# Fitting a nanobody to the helix and strand edge of TusB

A binder at this site on TusB, a sulfurtransferase complex subunit from Oceanospirillaceae, faced a problem of mixed chemistry. A largely polar stretch of helix lay beside strands bearing opposite charges and loops with hydrophobic side chains. Covering polar groups costs them their water, so a binder has to repay that loss with hydrogen bonds or a close fit.

Every structure and binding effect described here came from a prediction model, so each is a plausible guess and none was measured.

Target sequence: MSLHTLNKAPSGSSAIQDCLSALQAGDALLLIEDGVYAALDAYSPLFQHAESLAVDCYVLSADTDARGLSTLNPLFKAATYSTFVELSCQHHPVVSWA

Starting nanobody: QVQLAESGGGLVQAGGSLRLSCAASGRTIRIYAPGWFRQAPGKERDFVAGIGWNSGTTYYADSVKGRFTITRDNYKNTLYLQMDSLKPEDTAVYYCKGLAYDSSTGYRDYVWGQGTLVTVSS

Computed backbone of the complex, before any changes:
Amino acid sequence: MSLHTLNKAPSGSSAIQDCLSALQAGDALLLIEDGVYAALDAYSPLFQHAESLAVDCYVLSADTDARGLSTLNPLFKAATYSTFVELSCQHHPVVSWA
Amino acid sequence: QVQLAESGGGLVQAGGSLRLSCAASGRTIRIYAPGWFRQAPGKERDFVAGIGWNSGTTYYADSVKGRFTITRDNYKNTLYLQMDSLKPEDTAVYYCKGLAYDSSTGYRDYVWGQGTLVTVSS
């Protein structure tokens, strides 16, 4: 089961579409940097398939705090850098979507 | 604080049926992105079935399509797996998993159940 990281906002890149297309059942997804904008409620329809695949979805709290984001899609659990390290150790491979 | 509990496992003959249940502990718990996984002896844990929280869209592993049905009862906050036409290859410990949210405490975390054993004899 793989860990996917996404650092591009949905409005500025096709990276999110590529990332979502590559998800497999039981993978983990971590939004970082500008990718945390995908966790806004307006983008929740994009993650319907990820839900049905039982993908564990995280958003890096350092990056949401830095951008002043507070009301997010309930699918995403807040993660710390410590969480990111743990996920990277538990998943192979780690795939970055830039 | 929040735990998932599976039930309904047991011994069944090939061709038989079982219905697994998964319930969250706690009065105000919601489960997002719930799914069933299984682990056969000596193997990695494999995805079985999932259901979307809002859409109700289902997805099944190829090995169980047409035989297993995932459903959810939002009133009881319970996830089900109906397993029909069981084969010896379905023998495994079955786990439910999801993102548990408790609105009364703000608890939110990915949680696994303890597992329930399904044995299918030939």
């Amino acid at each position: 089961m793989s860990l996917h990281t996404l650092n591009k906002a949905p409005s500025g890149s096709s990276a999110i579409q590529d990332c979502l297309s590559a998800l497999q059942a039981g993978d983990a997804l971590l939004l970082i940097e500008d990718g945390v904008y995908a966790a806004l409620d307006a983008y929740s329809p994009l993650f319907q398939h990820a839900e049905s695949l039982a993908v564990d979805c995280y958003v890096l709290s350092a990056d949401t705090d830095a951008r002043g984001l507070s009301t997010l899609n309930p699918l995403f659990k807040a993660a710390t850098y410590s969480t990111f390290v743990e996920l990277s150790c538990q998943h192979h491979p780690v795939v970055s979507w830039a | 604080q929040v735990q998932l509990a599976e039930s309904g496992g047991g011994l069944v003959q090939a061709g038989g049926s079982l219905r697994l249940s998964c319930a969250a502990s706690g009065r105000t718990i919601r489960i997002y992105a719930p799914g069933w996984f299984r682990q056969a002896p000596g193997k990695e844990r494999d995805f079985v079935a999932g259901i979307g929280w809002n859409s109700g869209t289902t997805y099944y592993a190829d090995s169980v399509k047409g035989r297993f049905t995932i459903t959810r009862d939002n009133y009881k906050n319970t996830l089900y797996l109906q397993m029909d036409s069981l084969k010896p290859e379905d023998t495994a410990v079955y786990y439910c998993k999801g993102l548990a949210y408790d609105s009364s405490t703000g608890y939110r975390d990915y949680v696994w159940g303890q597992g329930t054993l399904v044995t299918v004899s030939s």

Residues are numbered sequentially along each chain, without an antibody numbering scheme. In the starting model, the nanobody's CDR1 and CDR2 loops met the target helix around Glu51, while CDR3 reached the target's Asp56 to Tyr58 and Pro74 to Lys77. Each variant was one edit to the nanobody, made on the best design so far and compared with it.

## 1. p.Ala33Arg

Ala33, in CDR1, rested against the target's Glu51. With arginine there, computed binding went down, and the edit was dropped. The model could not place this variant reliably. Although arginine can pair with glutamate, its long side chain may not have fitted where a methyl group had been.

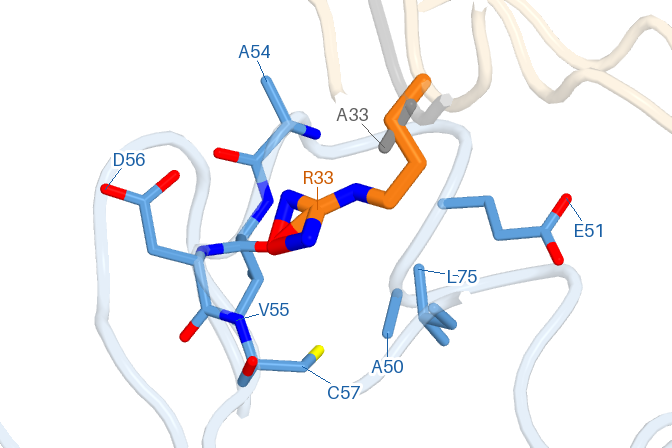
The p.Ala33Arg site near target Glu51, Ala54 and Leu75, with the old side chain in gray, the new one in orange and target residues in blue. Here and below, any dashes link polar atoms that lie close in one sampled model; a bond that most other predictions lack is treated as absent in the text.

## 2. p.Tyr59Ile

Tyr59, in CDR2, lay against His49, Ser52 and Leu53 on the target helix. The isoleucine variant ranked worse and was set aside. Its position on the target was uncertain. Possibly a branched hydrocarbon had too little to offer the polar histidine and serine.

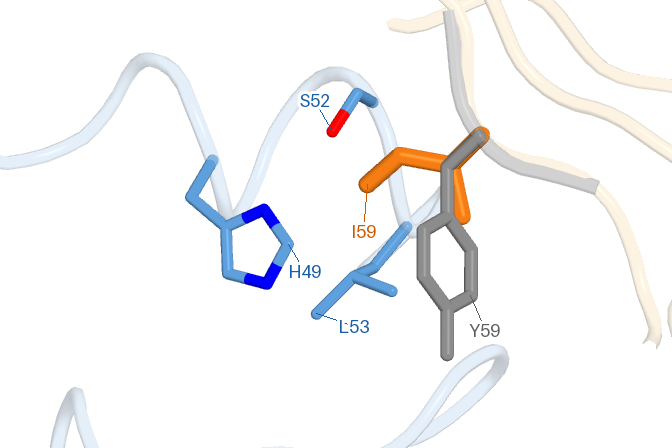
The p.Tyr59Ile variant overlaid on the earlier pose, with target His49, Ser52 and Leu53.

## 3. p.Tyr110Glu

Tyr110, in CDR3, covered the target's Asp56, Tyr58 and Lys77 and hydrogen-bonded to the backbone of Cys57. Glutamate was predicted to destabilize the complex, so tyrosine stayed. No trustworthy binding geometry emerged. The edit removed a broad ring and brought negative charge near Asp56, either of which might have outweighed an attraction to Lys77.

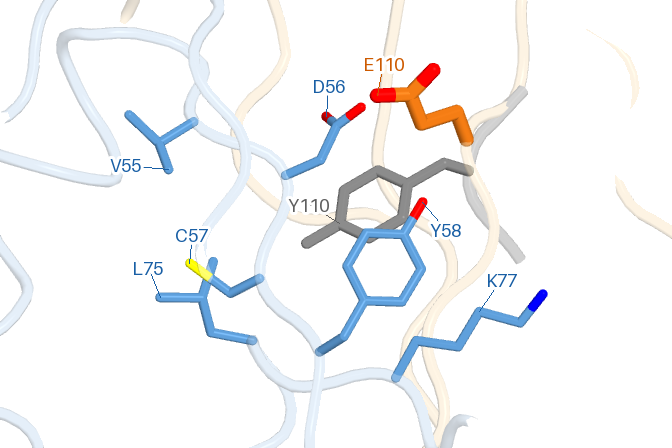
The p.Tyr110Glu variant overlaid on the earlier pose, with target Asp56, Cys57, Tyr58 and Lys77.

## 4. p.Tyr59Trp

This edit put a larger ring in place of the tyrosine that touched target His49, Ser52 and Leu53. It was inferior by the score and was not kept. The model gave no dependable arrangement for the complex. Taken with the isoleucine result, this suggested that a greasier side chain did not suit this part of the helix.

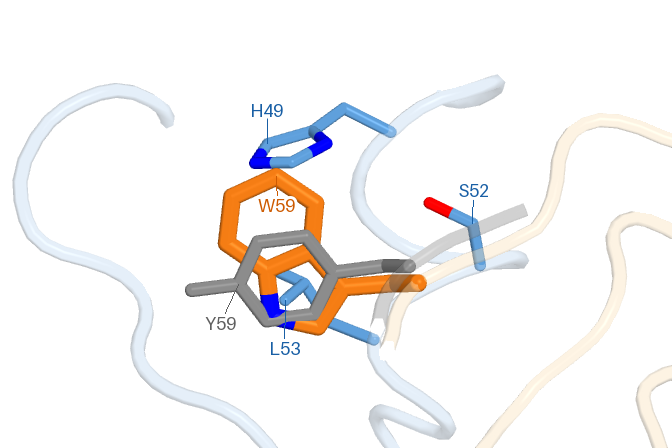
The p.Tyr59Trp site with target His49, Ser52 and Leu53.

## 5. p.Tyr59Asp

Here the same tyrosine, lying across target His49, Ser52 and Leu53, gave way to a short acid. Computed binding went up, and this became the best design so far. Asp59 kept contact with Ser52 and Leu53 and added a hydrogen bond to Ser52. A compact acceptor probably served the serine hydroxyl better than tyrosine, isoleucine or tryptophan had.

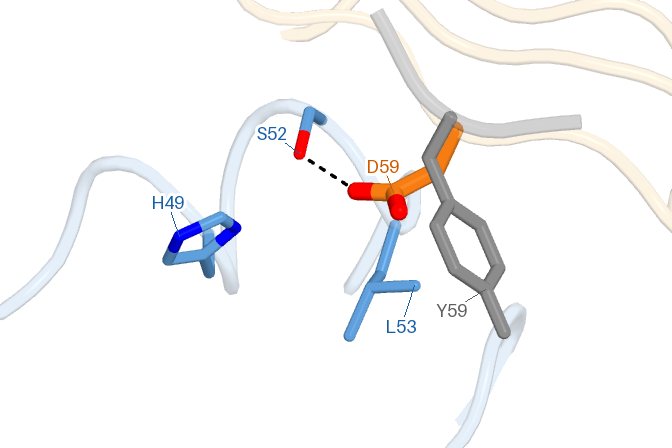
The p.Tyr59Asp site with target His49, Ser52 and Leu53.

## 6. p.Arg108Asp

Arg108, in CDR3, leaned on the target's Pro74 and hydrogen-bonded to its backbone. The aspartate variant ranked far worse and was discarded. It could not be docked with any certainty. A proline backbone offers a carbonyl acceptor, and an aspartate side chain would have lacked both the reach and the donor groups of arginine.

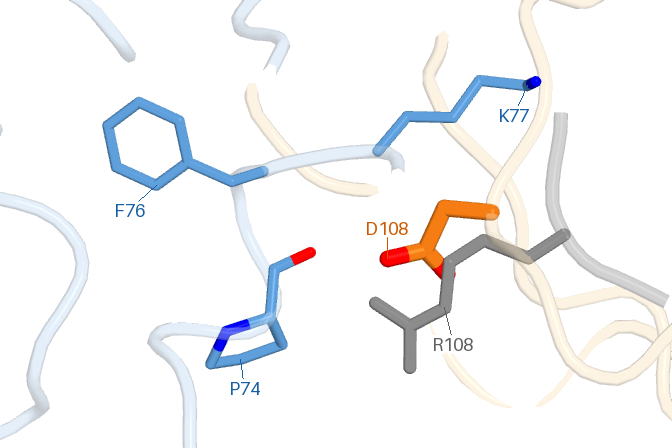
The p.Arg108Asp variant overlaid on the earlier pose, with target Pro74, Phe76 and Lys77.

## 7. p.Asp109Trp

Asp109, the next residue in CDR3, touched the target's Lys77 and formed a salt bridge with it. Tryptophan was expected to hurt binding greatly, so aspartate remained. The modelled complex was unreliable. Losing the lysine's charge partner was a likely cause, though the added bulk may also have disturbed the loop.

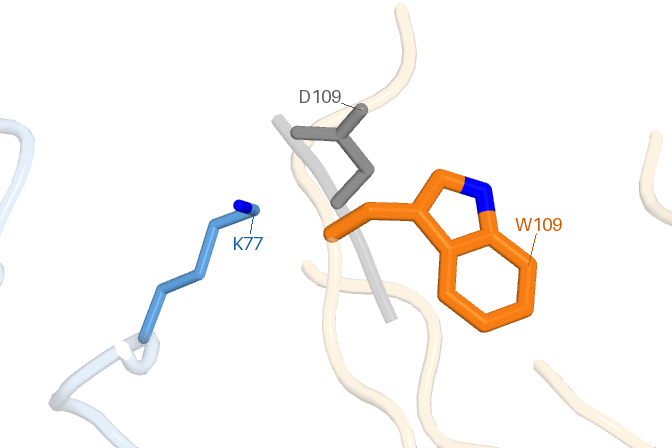
The p.Asp109Trp site with target Lys77.

## 8. p.Tyr110Arg

In the design carrying Asp59, Tyr110 still covered target Asp56, Tyr58 and Lys77, and it hydrogen-bonded to the backbones of Cys57 and Leu75. Computed binding fell sharply with arginine, and the edit was dropped. The model found no convincing placement. Since both charges had now lost ground here, the missing aromatic ring seemed a better explanation than the sign of the charge.

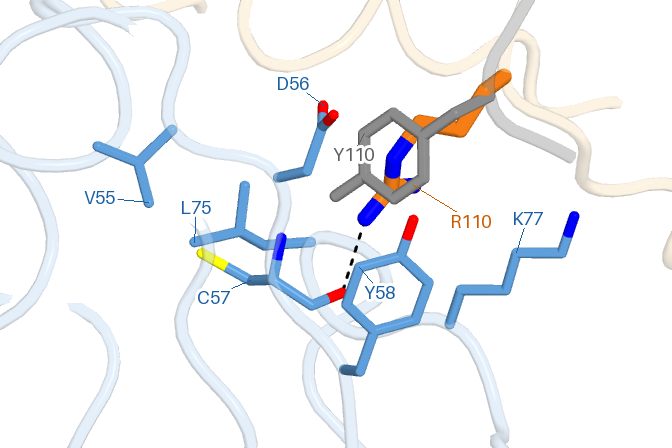
The p.Tyr110Arg site with target Asp56, Cys57, Tyr58, Leu75 and Lys77.

## 9. p.Arg108Trp

Tryptophan replaced the arginine that lay against target Pro74 and bonded to its backbone. This variant was far inferior by the score, and Arg108 stayed. How it would sit on the target was unresolved. Aromatic rings often stack well on proline, but the two substitutions together suggested a need for arginine's flexible reach and hydrogen-bond donors.

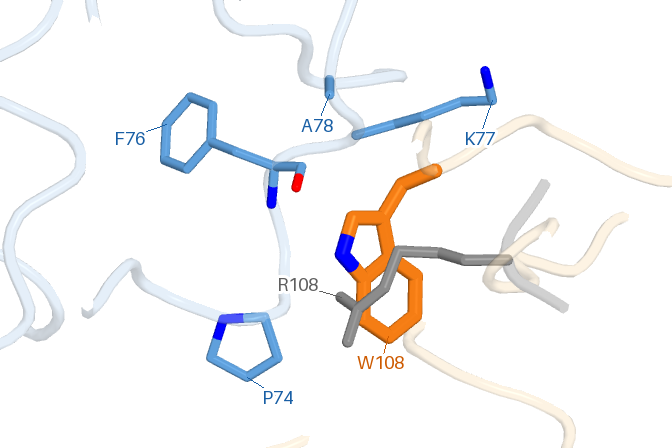
The p.Arg108Trp variant overlaid on the earlier pose, with target Pro74, Phe76, Lys77 and Ala78.

## 10. p.Ala33Asp

Ala33, still in contact with the target's Glu51, was changed to an acid. The edit was predicted to destabilize the complex and was not carried forward. No reliable pose accompanied it. Repulsion from Glu51 was plausible, but arginine had also ranked worse, so limited room may have been the shared problem.

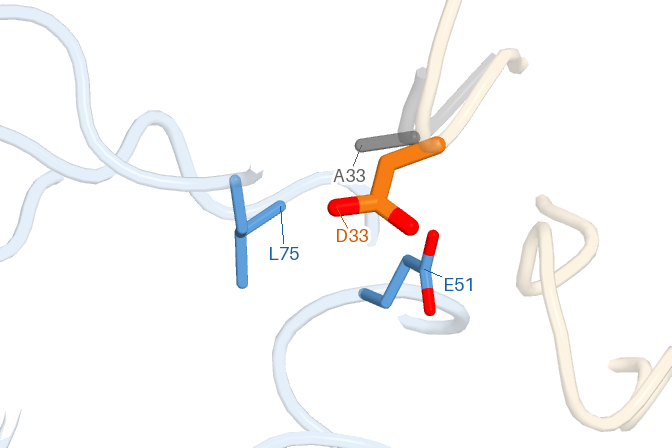
The p.Ala33Asp variant overlaid on the earlier pose, with target Glu51 and Leu75.

## 11. p.Tyr110Phe

This edit removed only the hydroxyl from Tyr110, which contacted target Asp56, Tyr58 and Lys77 and bonded to the backbones of Cys57 and Leu75. The variant was far superior by the score and became the best design so far, now carrying Asp59 and Phe110.

Phe110 kept the contacts with Asp56, Tyr58 and Lys77 but made neither hydrogen bond. Elsewhere, the nanobody's Ala33 gained a backbone hydrogen bond to target Glu51, and its Leu99 reached target Lys77. The ring appeared to be what mattered, which also fitted the glutamate and arginine results. Removing the hydroxyl may have let the whole interface settle more comfortably, a reminder that a modelled hydrogen bond is not always a net benefit.

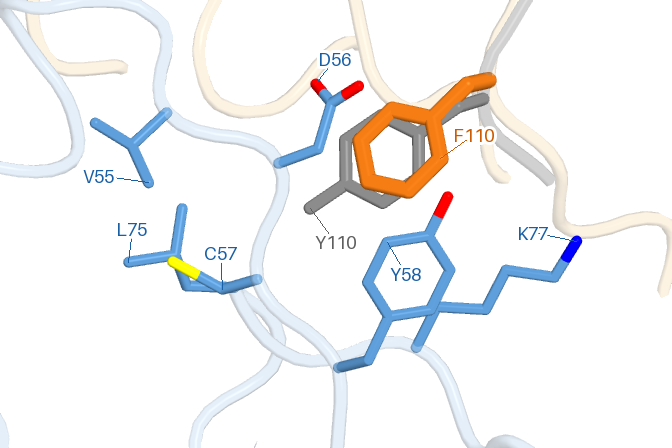
The p.Tyr110Phe site with target Asp56, Cys57, Tyr58, Leu75 and Lys77.

## 12. p.Gly50Tyr

Gly50, in CDR2, only grazed the target's Ser52. With tyrosine, computed binding dropped steeply, so glycine was retained. The model could not settle on a credible complex. The light contact may have disguised a tight spot, where a large ring would crowd the helix or the nanobody's own side chains.

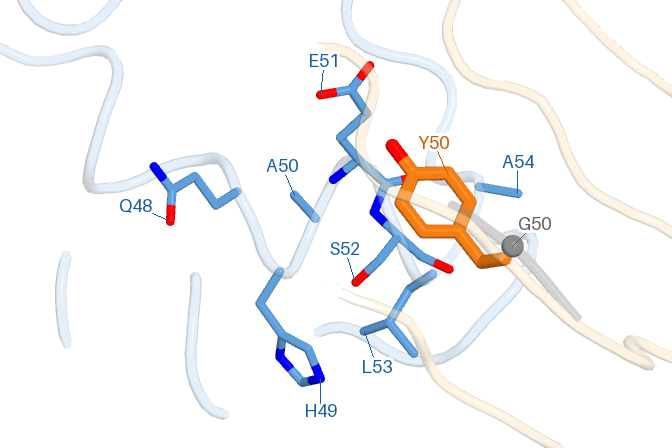
The p.Gly50Tyr variant overlaid on the earlier pose, with the target helix from Gln48 to Leu53.

## 13. p.Ala33Arg

Arginine was tried again at position 33, where alanine now both touched target Glu51 and formed a backbone hydrogen bond to it. The variant ranked far worse and was dropped. Once more, its placement was doubtful. The changes at positions 59 and 110 had apparently made no room for a long side chain here.

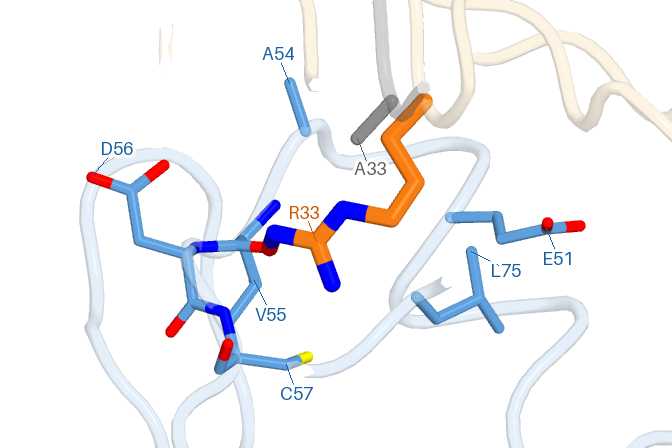
The p.Ala33Arg site with target Glu51, Ala54, Asp56 and Leu75.

## 14. p.Thr57Ser

Thr57, in CDR2, sat against the target's Ser52. Trimming it to serine was predicted to destabilize the complex strongly, and threonine stayed. Ser57 made only a faint contact with Ser52. The lost methyl group may have filled a small gap or steadied the loop, but the contacts alone did not explain so large an effect.

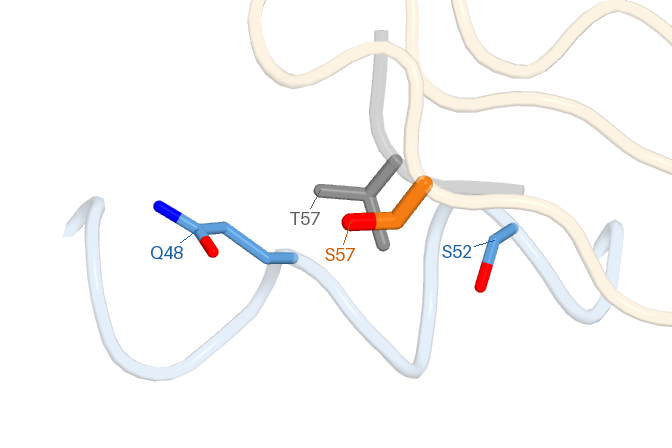
The p.Thr57Ser site with target Gln48 and Ser52.

## 15. p.Ala33Asn

A neutral amide replaced Ala33, the residue nestled against target Glu51 and bonded to it through the backbone. The edit was expected to hurt binding and was not kept.

Asn33 touched Glu51, hydrogen-bonded to Glu51 and Asn73, and made a backbone hydrogen bond to Gln48 of the target. However, the nanobody's Trp53 lost its backbone bond to Glu51, and its Asp59 lost bonds to target Ser52 and His49, the latter also present in the best design so far. The larger side chain probably shifted the binder along the helix, buying local bonds at the expense of those in CDR2.

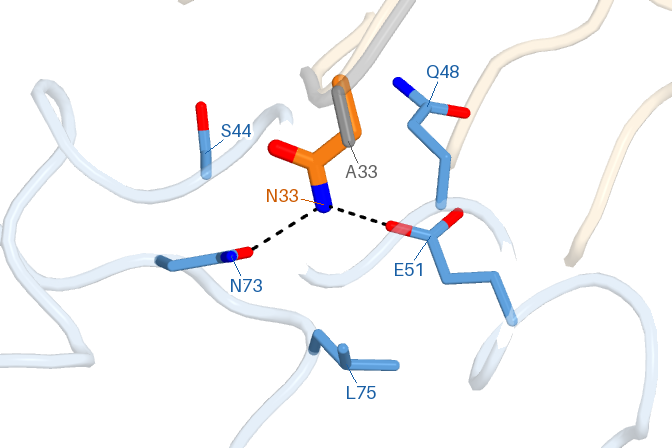
The p.Ala33Asn site, with the old binder overlaid on the new pose, near target Gln48, Glu51 and Asn73.

## 16. p.Trp53Tyr

Trp53, in CDR2, met the target through a backbone hydrogen bond to Glu51. The tyrosine variant ranked better and became the best design so far. Tyr53 made the same bond, so the contacts did not account for the gain. A smaller, more polar ring may simply have suited the loop.

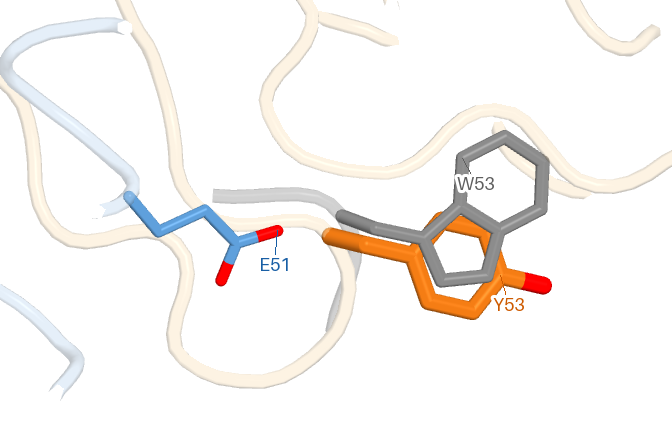
The p.Trp53Tyr site with target Glu51.

## 17. p.Ser55Thr

Ser55, in CDR2, rested on the target's Gln48. Threonine left computed binding essentially unchanged, and serine was retained. Thr55 touched the same glutamine, suggesting that its extra methyl group neither clashed nor added much.

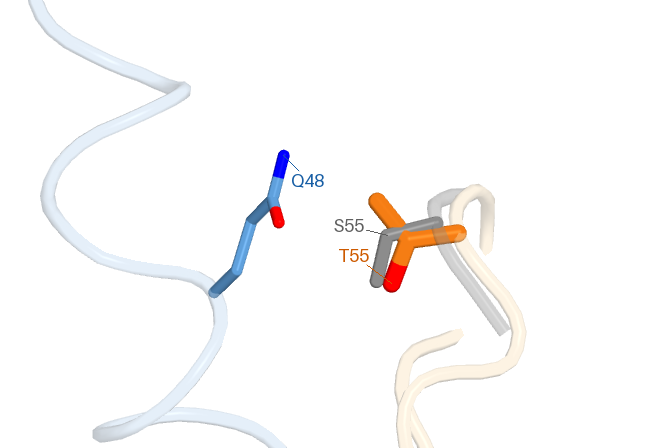
The p.Ser55Thr site with target Gln48.

## The final design

The overall best was variant 16, which carried p.Trp53Tyr + p.Tyr59Asp + p.Tyr110Phe. It ranked far better than the starting nanobody, and its interface was predicted with confidence.

Final nanobody: QVQLAESGGGLVQAGGSLRLSCAASGRTIRIYAPGWFRQAPGKERDFVAGIGYNSGTTDYADSVKGRFTITRDNYKNTLYLQMDSLKPEDTAVYYCKGLAYDSSTGYRDFVWGQGTLVTVSS

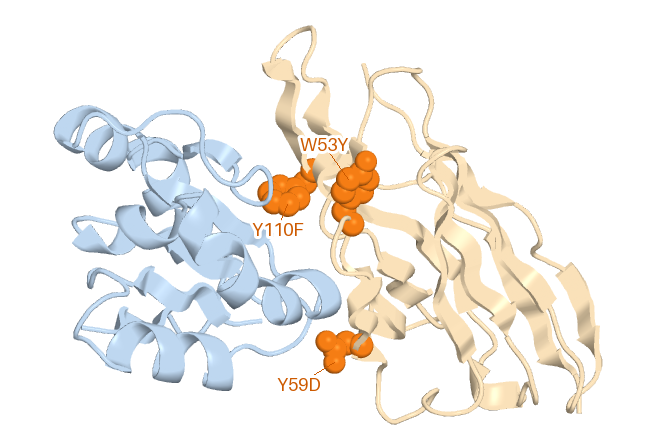
The whole final complex, with the target in pale blue, the binder in pale orange and the side chains that differ from the start as orange spheres.

## What this target wants from a binder

On the strand side, the predictions favored a plain aromatic ring at nanobody position 110, lying over target Asp56, Tyr58 and Lys77. Beside it, they favored Asp109 as the charge partner of target Lys77, and a long donor, Arg108, for the backbone of target Pro74.

Along the helix, they favored compact side chains on the nanobody: alanine at 33 against target Glu51, glycine at 50, threonine at 57 against target Ser52, and aspartate at 59 to bond with target His49 and Ser52. Tyrosine was preferred to tryptophan at 53, while serine and threonine did about equally well at 55.

Other modelled contacts were never tested by edits. These included the nanobody's Lys97 salt bridge with target Asp56, Tyr32 on target Pro74, Leu99 on target Leu75, and the framework residues Phe37 and Phe47 around target Ala54.

The predictions argued against larger side chains at 33 and 50, hydrophobic replacements at 59, trimming Thr57, a charge at 110, and giving up the charged residues at 108 and 109. They favored new hydrogen bonds only where the rest of the interface stayed in place.